The starting design is a 68-residue minibinder directed at an NAD(P)-binding protein from the leotiomyceta fungi.

Target sequence: MTPQQWWTDFVSCPLPLDEFDTDVKQEVNVKGTYILTHHFLKTFGSTGTLINLVSLGASMTAPGISSYSTSKLSVIKLSEYLDAEKPDLRVFTLHPGIVAATESKRGMVVDAFTPFAKDPGMLTGAVSLYLATPKAEYLRGGFMSVKWDVEEMEKHKDEIKEKKLLKLAFLDGKLGPEGHAW

Starting design: DDDDDDRALLVLVGVDPDDPSKRRVTFFYPDGSSEPLDEAYSPEEAMEVIEERQGEYFAEATLAFANN

Folding the sequences together gives this model.
């Protein structure tokens, strides 16, 4: 199956992606991620690297973003499952930051929508390439931000793996049968 | 964002069949079409092209790095 063939099958799925409003976006984003992943696996045989772009908003509660926030949170958890269930496929979620384009290098229009953006335009690309290498194995299944210092994180690989850091959990929660003292 | 046809939902980064150090970029659009780019890129150049095409909507796509 060619990439064009499976993409045609995916977009002809019964979910009409262009007809959704805010209240329905959560189902489309979550189901769409499953369908996209299913077709990718059929084409490439459960190998390679998949990076789902997500948001810090997934960890926040703020008025007006509930549909967006919960859909991105769902993508993070689905990515964890996909990575665990398909060991030859490497899956990450990545918060791309707010990007300020440089006109001379990329020909991109400066986005006035992000007036306090301080991130260089290539941070998302550079981190994406890093995640696609074997050096990022300690991060697989996890959430990454383009603002994080990769060299510093690599000094803590064992801790990240052992404690399953950068994955969804209840902060400071002890969920075992002994419960919490406090 | 008005579901512009120029904004891909998936960007595939494959290995160039003639040069394993190079990448081929294909954009997949909501209307079912795809756009394979003609040029083989270094990995860094591929990310630059993707960011140029997607702009702020880079965060709304899935990136897939294929092994072949």
């Amino acid at each position: 199956m060619t990439p064009q063939q499976w993409w045609t099958d995916f977009v002809s799925c019964p979910l009409p992606l262009d007809e959704f409003d805010t209240d329905v976006k959560q189902e489309v984003n979550v189901k769409g991620t499953y369908i996209l992943t299913h077709h990718f696996l059929k084409t490439f045989g459960s190998t390679g690297t998949l990076i789902n772009l997500v948001s810090l908003g997934a960890s926040m509660t703020a008025p007006g973003i509930s549909s967006y926030s919960t859909s991105k949170l769902s993508v993070i958890k689905l990515s964890e499952y996909l990575d665990a269930e398909k060991p030859d496929l490497r899956v990450f979620t990545l918060h791309p930051g707010i990007v300020a384009a440089t006109e001379s290098k990329r020909g991109m229009v400066v986005d006035a929508f992000t007036p306090f953006a301080k991130d260089p335009g290539m941070l998302t690309g550079a981190v994406s390439l890093y995640l696609a290498t074997p050096k990022a194995e300690y991060l697989r299944g996890g959430f990454m931000s383009v603002k994080w210092d990769v060299e510093e994180m690599e000094k803590h690989k064992d801790e990240i793996k052992e404690k399953k850091l950068l994955k969804l959990a209840f902060l400071d929660g002890k969920l075992g049968p002994e419960g919490h003292a406090w | 964002d008005d579901d512009d046809d120029d904004r891909a939902l998936l960007v595939l980064v494959g290995v160039d069949p003639d040069d394993p150090s190079k990448r081929r970029v294909t954009f997949f659009y909501p209307d079912g079409s795809s756009e394979p780019l003609d040029e083989a890129y270094s990995p860094e150049e591929a990310m630059e092209v993707i960011e140029e095409r997607q702009g702020e909507y880079f965060a709304e796509a899935t990136l897939a790095f294929a092994n072949n």

The binder's fourth strand pairs with a target strand, joining L63 and F65 to the target's I51 and T49 through backbone hydrogen bonds. Its second helix lies along the target helix bearing G121, M122, G125 and L129, while its first three strands gather around the target's P3, Q4 and W7. Every structure and every effect on binding described here is computed, and none is measured.

The first step is F65V, at a phenylalanine resting against the target's I51, S128, L129 and A132. What F65V does, in the prediction, is reduce binding. The pose shifts, and valine keeps the backbone bond to target T49 but, of those side-chain partners, reaches only A132. It is probably too short to fill this largely hydrophobic site.

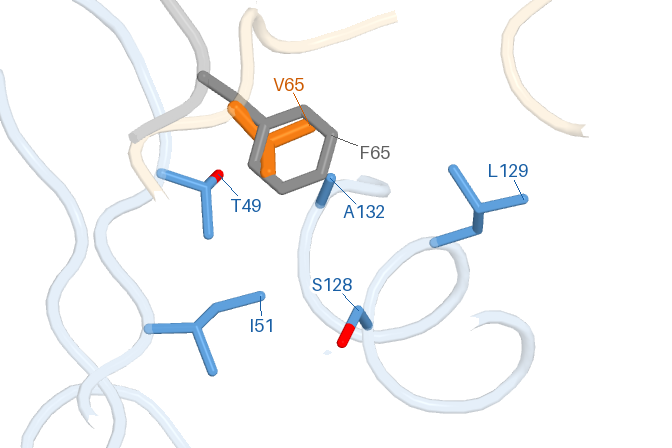
F65V beside target T49, I51, S128, L129 and A132, with the old side chain gray, the new one orange and target residues blue. In every panel, a dashed line is a polar contact in that particular model; the text follows the consensus of the predictions, so the two can differ.

Next comes Y29F, where tyrosine makes a backbone hydrogen bond to the target's W7. Predicted binding under Y29F is preserved. Phenylalanine makes the same bond, so the hydroxyl seems dispensable.

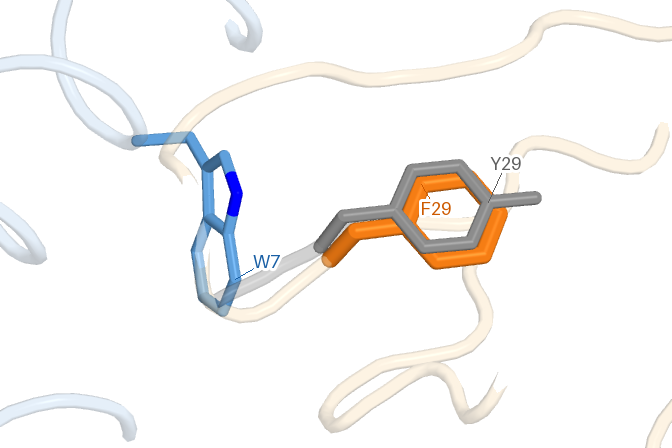
Y29F beside target W7.

A66R replaces a loop alanine touching the target's F44. The variant shows essentially unchanged computed binding. Arginine lies against target F40 and F44 and hydrogen-bonds to the backbone of F44, G45 and T47. Binder contacts with target Q4 disappear, however, and may offset the gain.

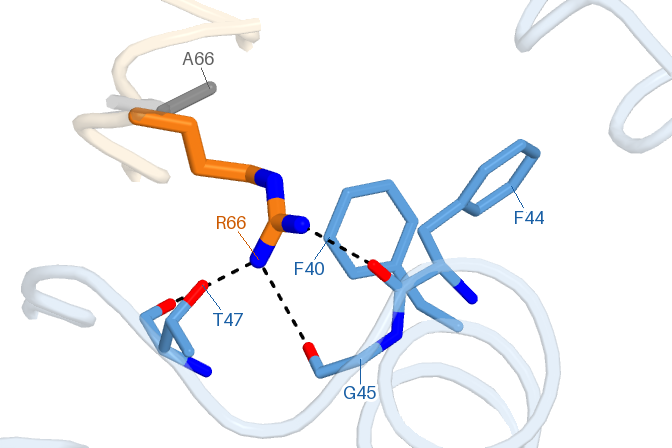
A66R with target F40, F44, G45 and T47.

In F28I/E51N/T62F/A66Y, the original residues contact, respectively, the target's P3 and W7, its G121, its N52 (by a hydrogen bond) and its F44. Following these mutations, the binder is expected to bind far less tightly. No reliable pose emerges, so the responsible mutation cannot be identified.

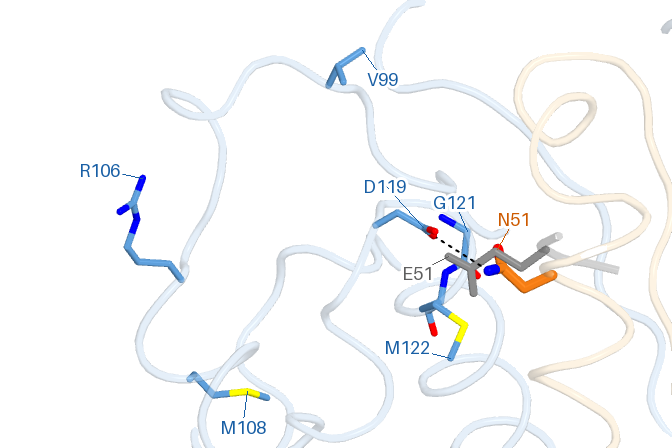
E51N with target V99, R106, M108, D119, G121 and M122.

L10K/F28Q/E44R/E48A alters L10 and F28, which between them cover the target's P3, W6, W7 and L36, and two helix glutamates touching target L129 and M122. According to the prediction, this variant binds far worse than the best design so far. Its placement is uncertain. Putting charged and polar groups against a greasy surface may be costly, but the helix mutations could also contribute.

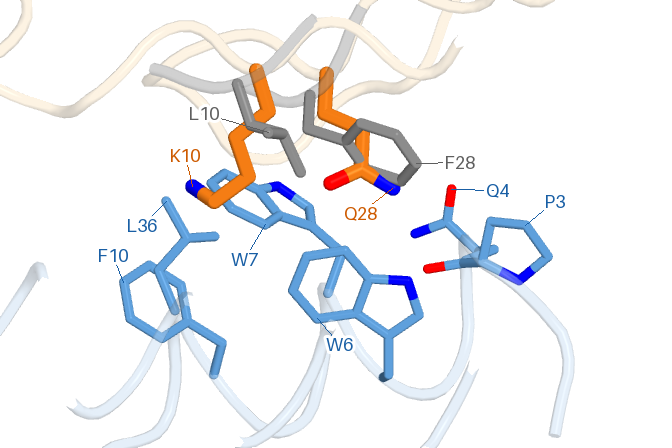
L10K and F28Q laid onto the earlier pose, with target P3, Q4, W6, W7, F10 and L36.

A61F changes a fourth-strand alanine that only grazes the target's I51 and L53. Its predicted effect is to boost binding, and it is carried forward. F61 forms a backbone hydrogen bond with target L53, extending the strand pairing. Binder L63 now leans on target I51, and binder E51 bonds to the backbone of target G121. Phenylalanine favors strand conformations more than alanine does, so it may help chiefly by steadying the backbone.

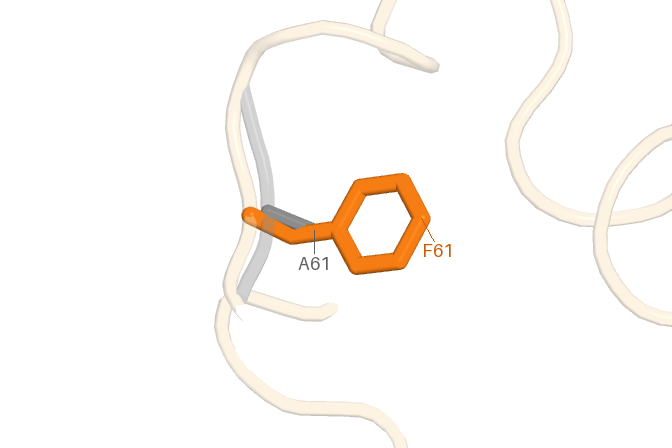
A61F, with no target residue close enough to be drawn.

D2P falls in the first helix, at an aspartate with no lasting target contact. Modelled binding under D2P is preserved. Proline stays clear of the target too, which probably explains the tolerance.

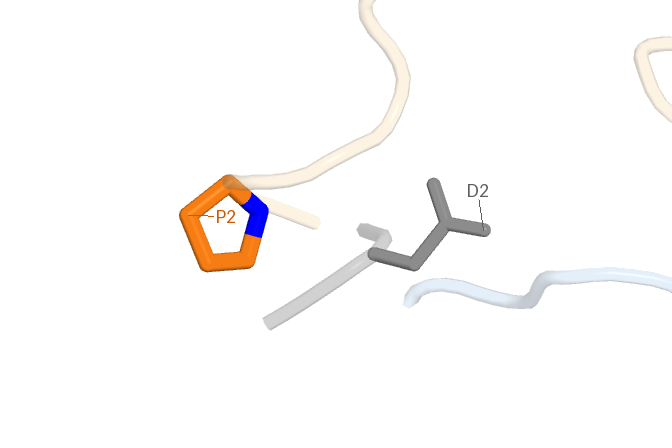
D2P, with the old binder laid onto the new pose and no target residue close enough to be drawn.

E44Q removes the charge from a binder glutamate lying against the target's L129. The variant shows about the same predicted binding. Glutamine, similar in shape, keeps that contact, suggesting that the charge matters little.

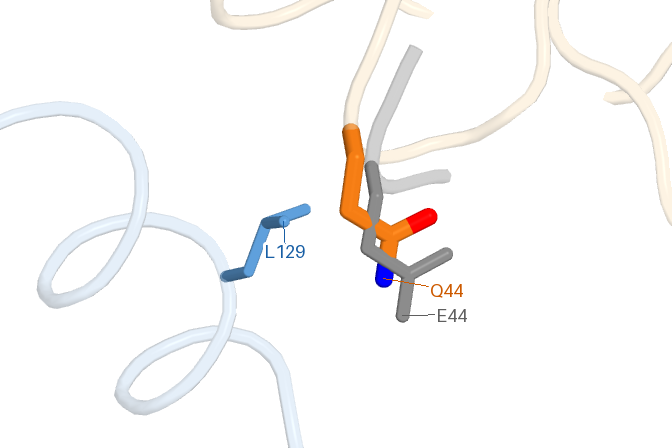
E44Q beside target L129.

In D31L/S34L/E56L/N68V, D31 and N68 start out brushing the target's V11 and F44, S34 hydrogen-bonds to target Q4, and E56 touches target A101. With these mutations, the binder is expected to bind less tightly. In a shifted pose, L31 and L34 have no steady partners, L56 meets target T124, and V68 only skims the surface. Lost bonds to target Q4 and G121 may contribute, and most of the added hydrophobic surface finds little to cover.

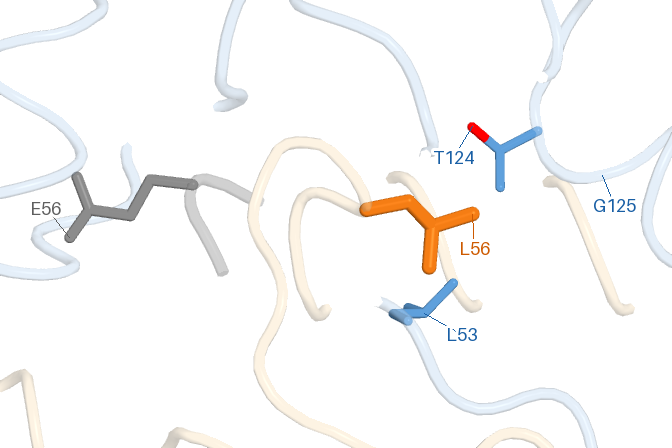
E56L, with the old binder laid onto the new pose, near target L53, T124 and G125.

The next step is T26A/S34F/E51A/F61R. Binder T26 has no steady contact, S34 bonds to the target's Q4, E51 bonds to the backbone of target G121 and M122, and F61 pairs with target L53. The prediction is that this variant binds far worse. No trustworthy pose results. Replacing F61 is a plausible cause, given its earlier benefit, but it is not isolated here.

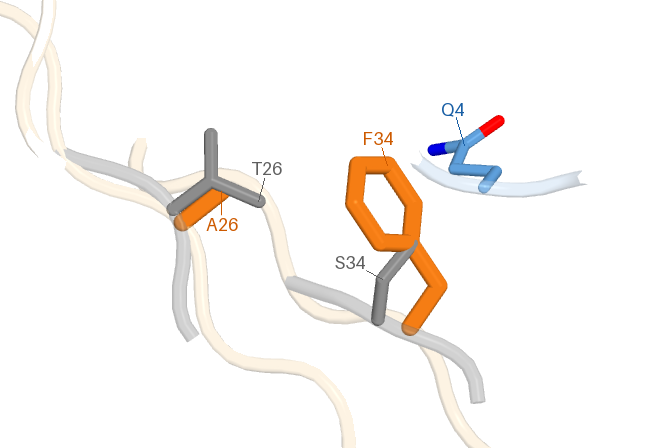
S34F and T26A laid onto the earlier pose, with target Q4.

D3E/M47K/L63V/A64V involves D3, which grazes the target's K105, and M47, which covers target G125 and L129. On the pairing strand, L63 and A64 touch target I51 and F40. Together the mutations sharply reduce computed binding. The complex cannot be modelled with confidence. Lysine's charge may suit the nonpolar helix face poorly, though that is only an inference.

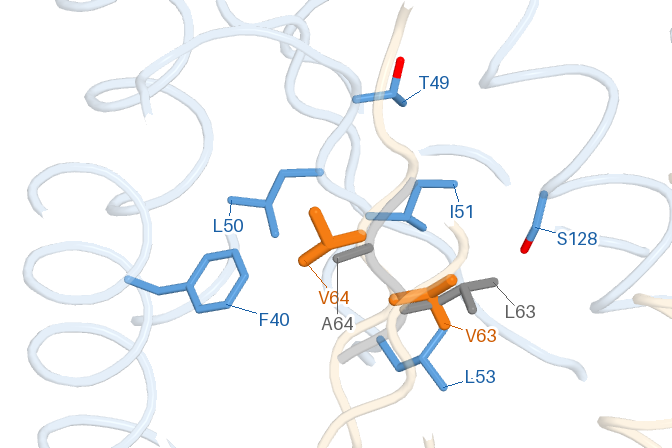
L63V and A64V with target F40, T49, L50, I51, L53 and S128.

In P30I/G32F/F58L/F65S, P30 lies at the fringe of the target's W7 and V11, and binder G32 makes a backbone bond to target T8. F58 rests on target T124, and F65 on target I51, L129 and A132. Predicted binding is severely impaired, with no dependable pose. A small, polar serine would leave the F65 site underfilled, echoing the valine result, although the other mutations may share the blame.

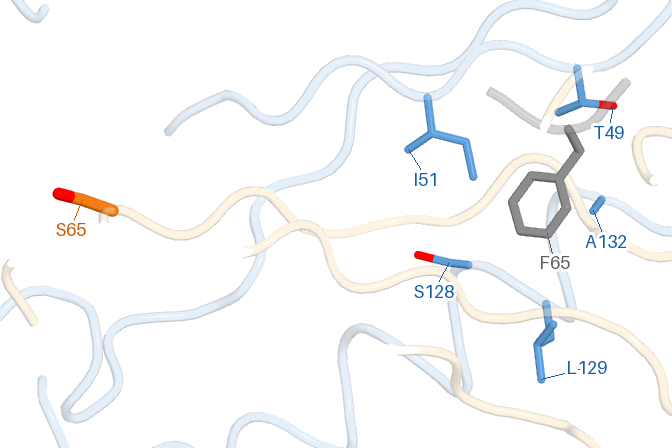
F65S laid onto the earlier pose, with target T49, I51, S128, L129 and A132.

E56K reverses the charge of a loop residue touching the target's A101. The variant shows essentially unchanged modelled binding. Lysine settles against target V99 and T102 instead, suggesting that this position accepts either charge.

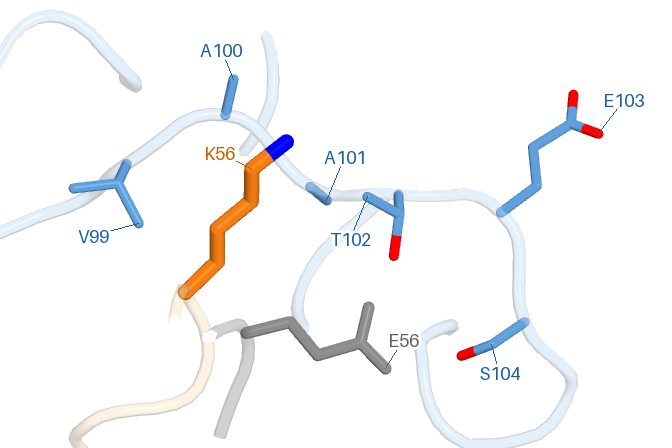
E56K beside the target stretch from V99 to S104.

D31M/G32V/S34Y/F65T changes binder residues lying near the target's V11, bonded to its T8 and Q4, and seated against its I51, L129 and A132, respectively. Following these mutations, the binder is expected to bind far less tightly. There is no credible pose to inspect. Once more a shorter residue at position 65 accompanies a loss, but replacing binder G32 could also strain the backbone.

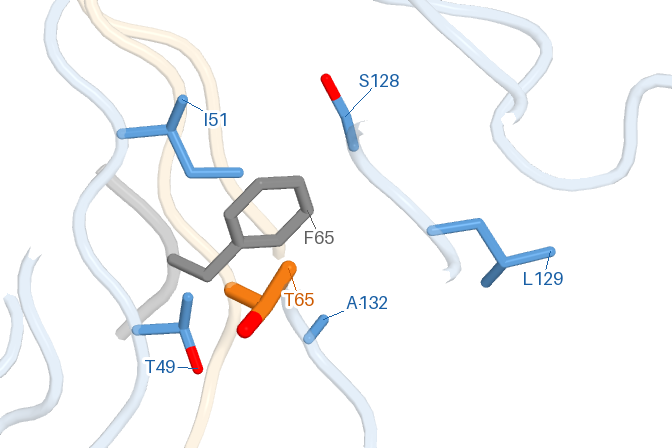
F65T with target T49, I51, S128, L129 and A132.

In L9R/F28N/S33G/L63V, binder L9, F28 and S33 all contact the target's W7, F28 also touches target P3, and L63 sits against target I51. According to the prediction, this variant binds about as well as the best design so far. R9, N28 and G33 all keep contact with W7, and R9 adds hydrogen bonds to target T33 and the backbone of V28. V63 loses side-chain packing but retains the backbone bond to target I51. Gains and losses may balance, and valine at 63 is tolerable at least in this company.

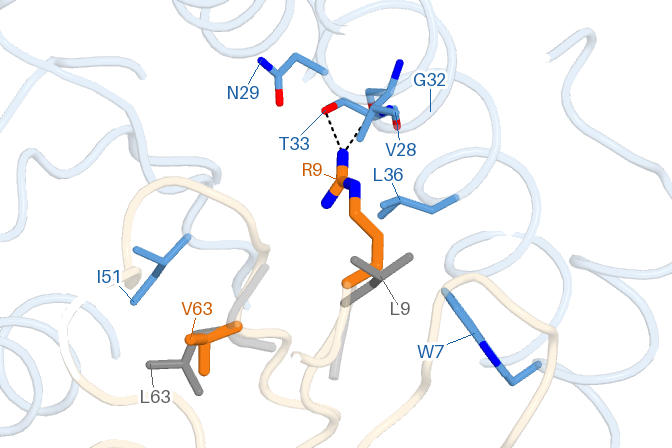
L9R and L63V with target W7, V28, N29, G32, T33, L36 and I51.

L9I/F58L/E60I/N68I affects L9 on the target's W7, F58 on target T124, E60 in a salt bridge with target R106, and N68 at the edge of target F44. Their combined effect is a steep drop in predicted binding. The binder adopts a different pose, with I9 on target L129, I60 on target F40 and F44, I68 glancing off target Y68, and L58 without a steady partner. These contacts reflect wholesale repositioning and do not reveal which mutation causes it.

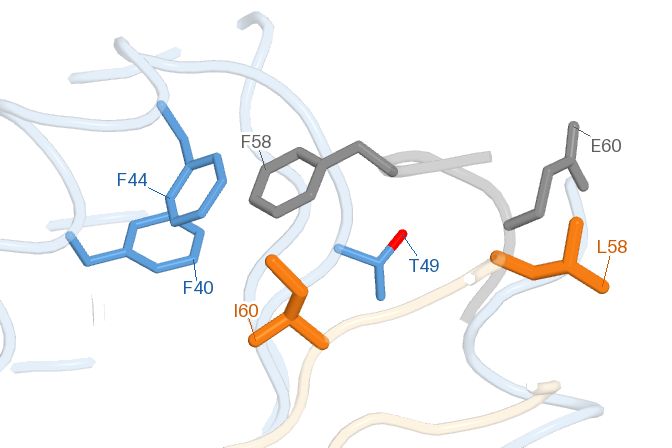
E60I and F58L, with the old binder laid onto the new pose, near target F40, F44 and T49.

In L10G/E60A/L63V/A64Y, L10 starts against the target's W6, W7 and L36, E60 forms the salt bridge to target R106, L63 touches target I51, and A64 touches target F40. Predicted binding is improved, and these mutations are kept. The pose shifts. Y64 spreads across target F40, F44, G48, T49 and L50 and hydrogen-bonds to the backbone of T47. A60 meets target N29, V63 maintains the strand pairing, and G10 scarcely reaches target L36. Binder F28 leaves target P3 and W7 for L36 and F40. Tyrosine plausibly fills a hollow that alanine could not, while glycine may make room for the shift, but no mutation can be credited alone.

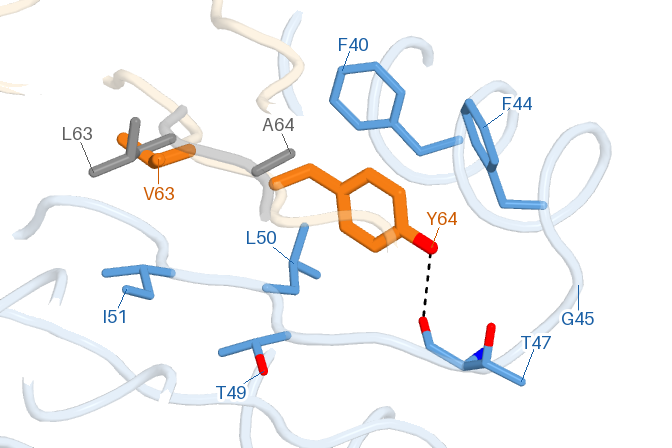
A64Y and L63V with target F40, F44, G45, T47, T49, L50 and I51.

The best design overall is therefore L10G/E60A/A61F/L63V/A64Y, which has a confidently modelled interface and is predicted to bind far better than the start.

Final design: DDDDDDRALGVLVGVDPDDPSKRRVTFFYPDGSSEPLDEAYSPEEAMEVIEERQGEYFAAFTVYFANN

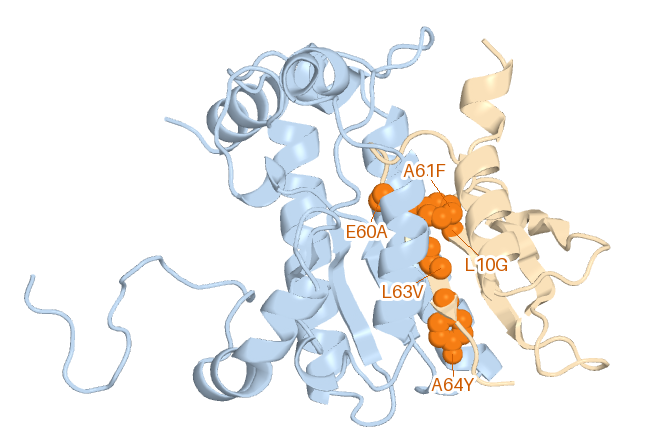
The whole final complex, with the target pale blue, the binder pale orange and side chains that differ from the start as orange spheres.

The predictions favor a binder built around strand pairing, with positions 61, 63 and 65 bonded to the backbone of the target's L53, I51 and T49. Phenylalanine is favored at 61, and at 65, where it reaches target I51, S128, L129 and A132. Position 63 accepts leucine or valine. On the strand's other face, the best design places tyrosine at 64, joining binder L12 and F28 around the target's aromatic F40 and F44.

On the flank, binder M47 and E51 cover the target helix around M122, G125 and L129, and the aromatic Y57 and F58 meet target P96 and F113, respectively, though none of these is tested alone. Binder positions 2, 29, 44, 56 and 66 tolerate the single mutations tried, and the best design does without both the target's W7 and the salt bridge to its R106. The predictions argue most clearly against shrinking F65. More tentatively, they discourage putting charge at 47 or 61, trimming F58, or adding hydrophobic residues around binder positions 31 to 34.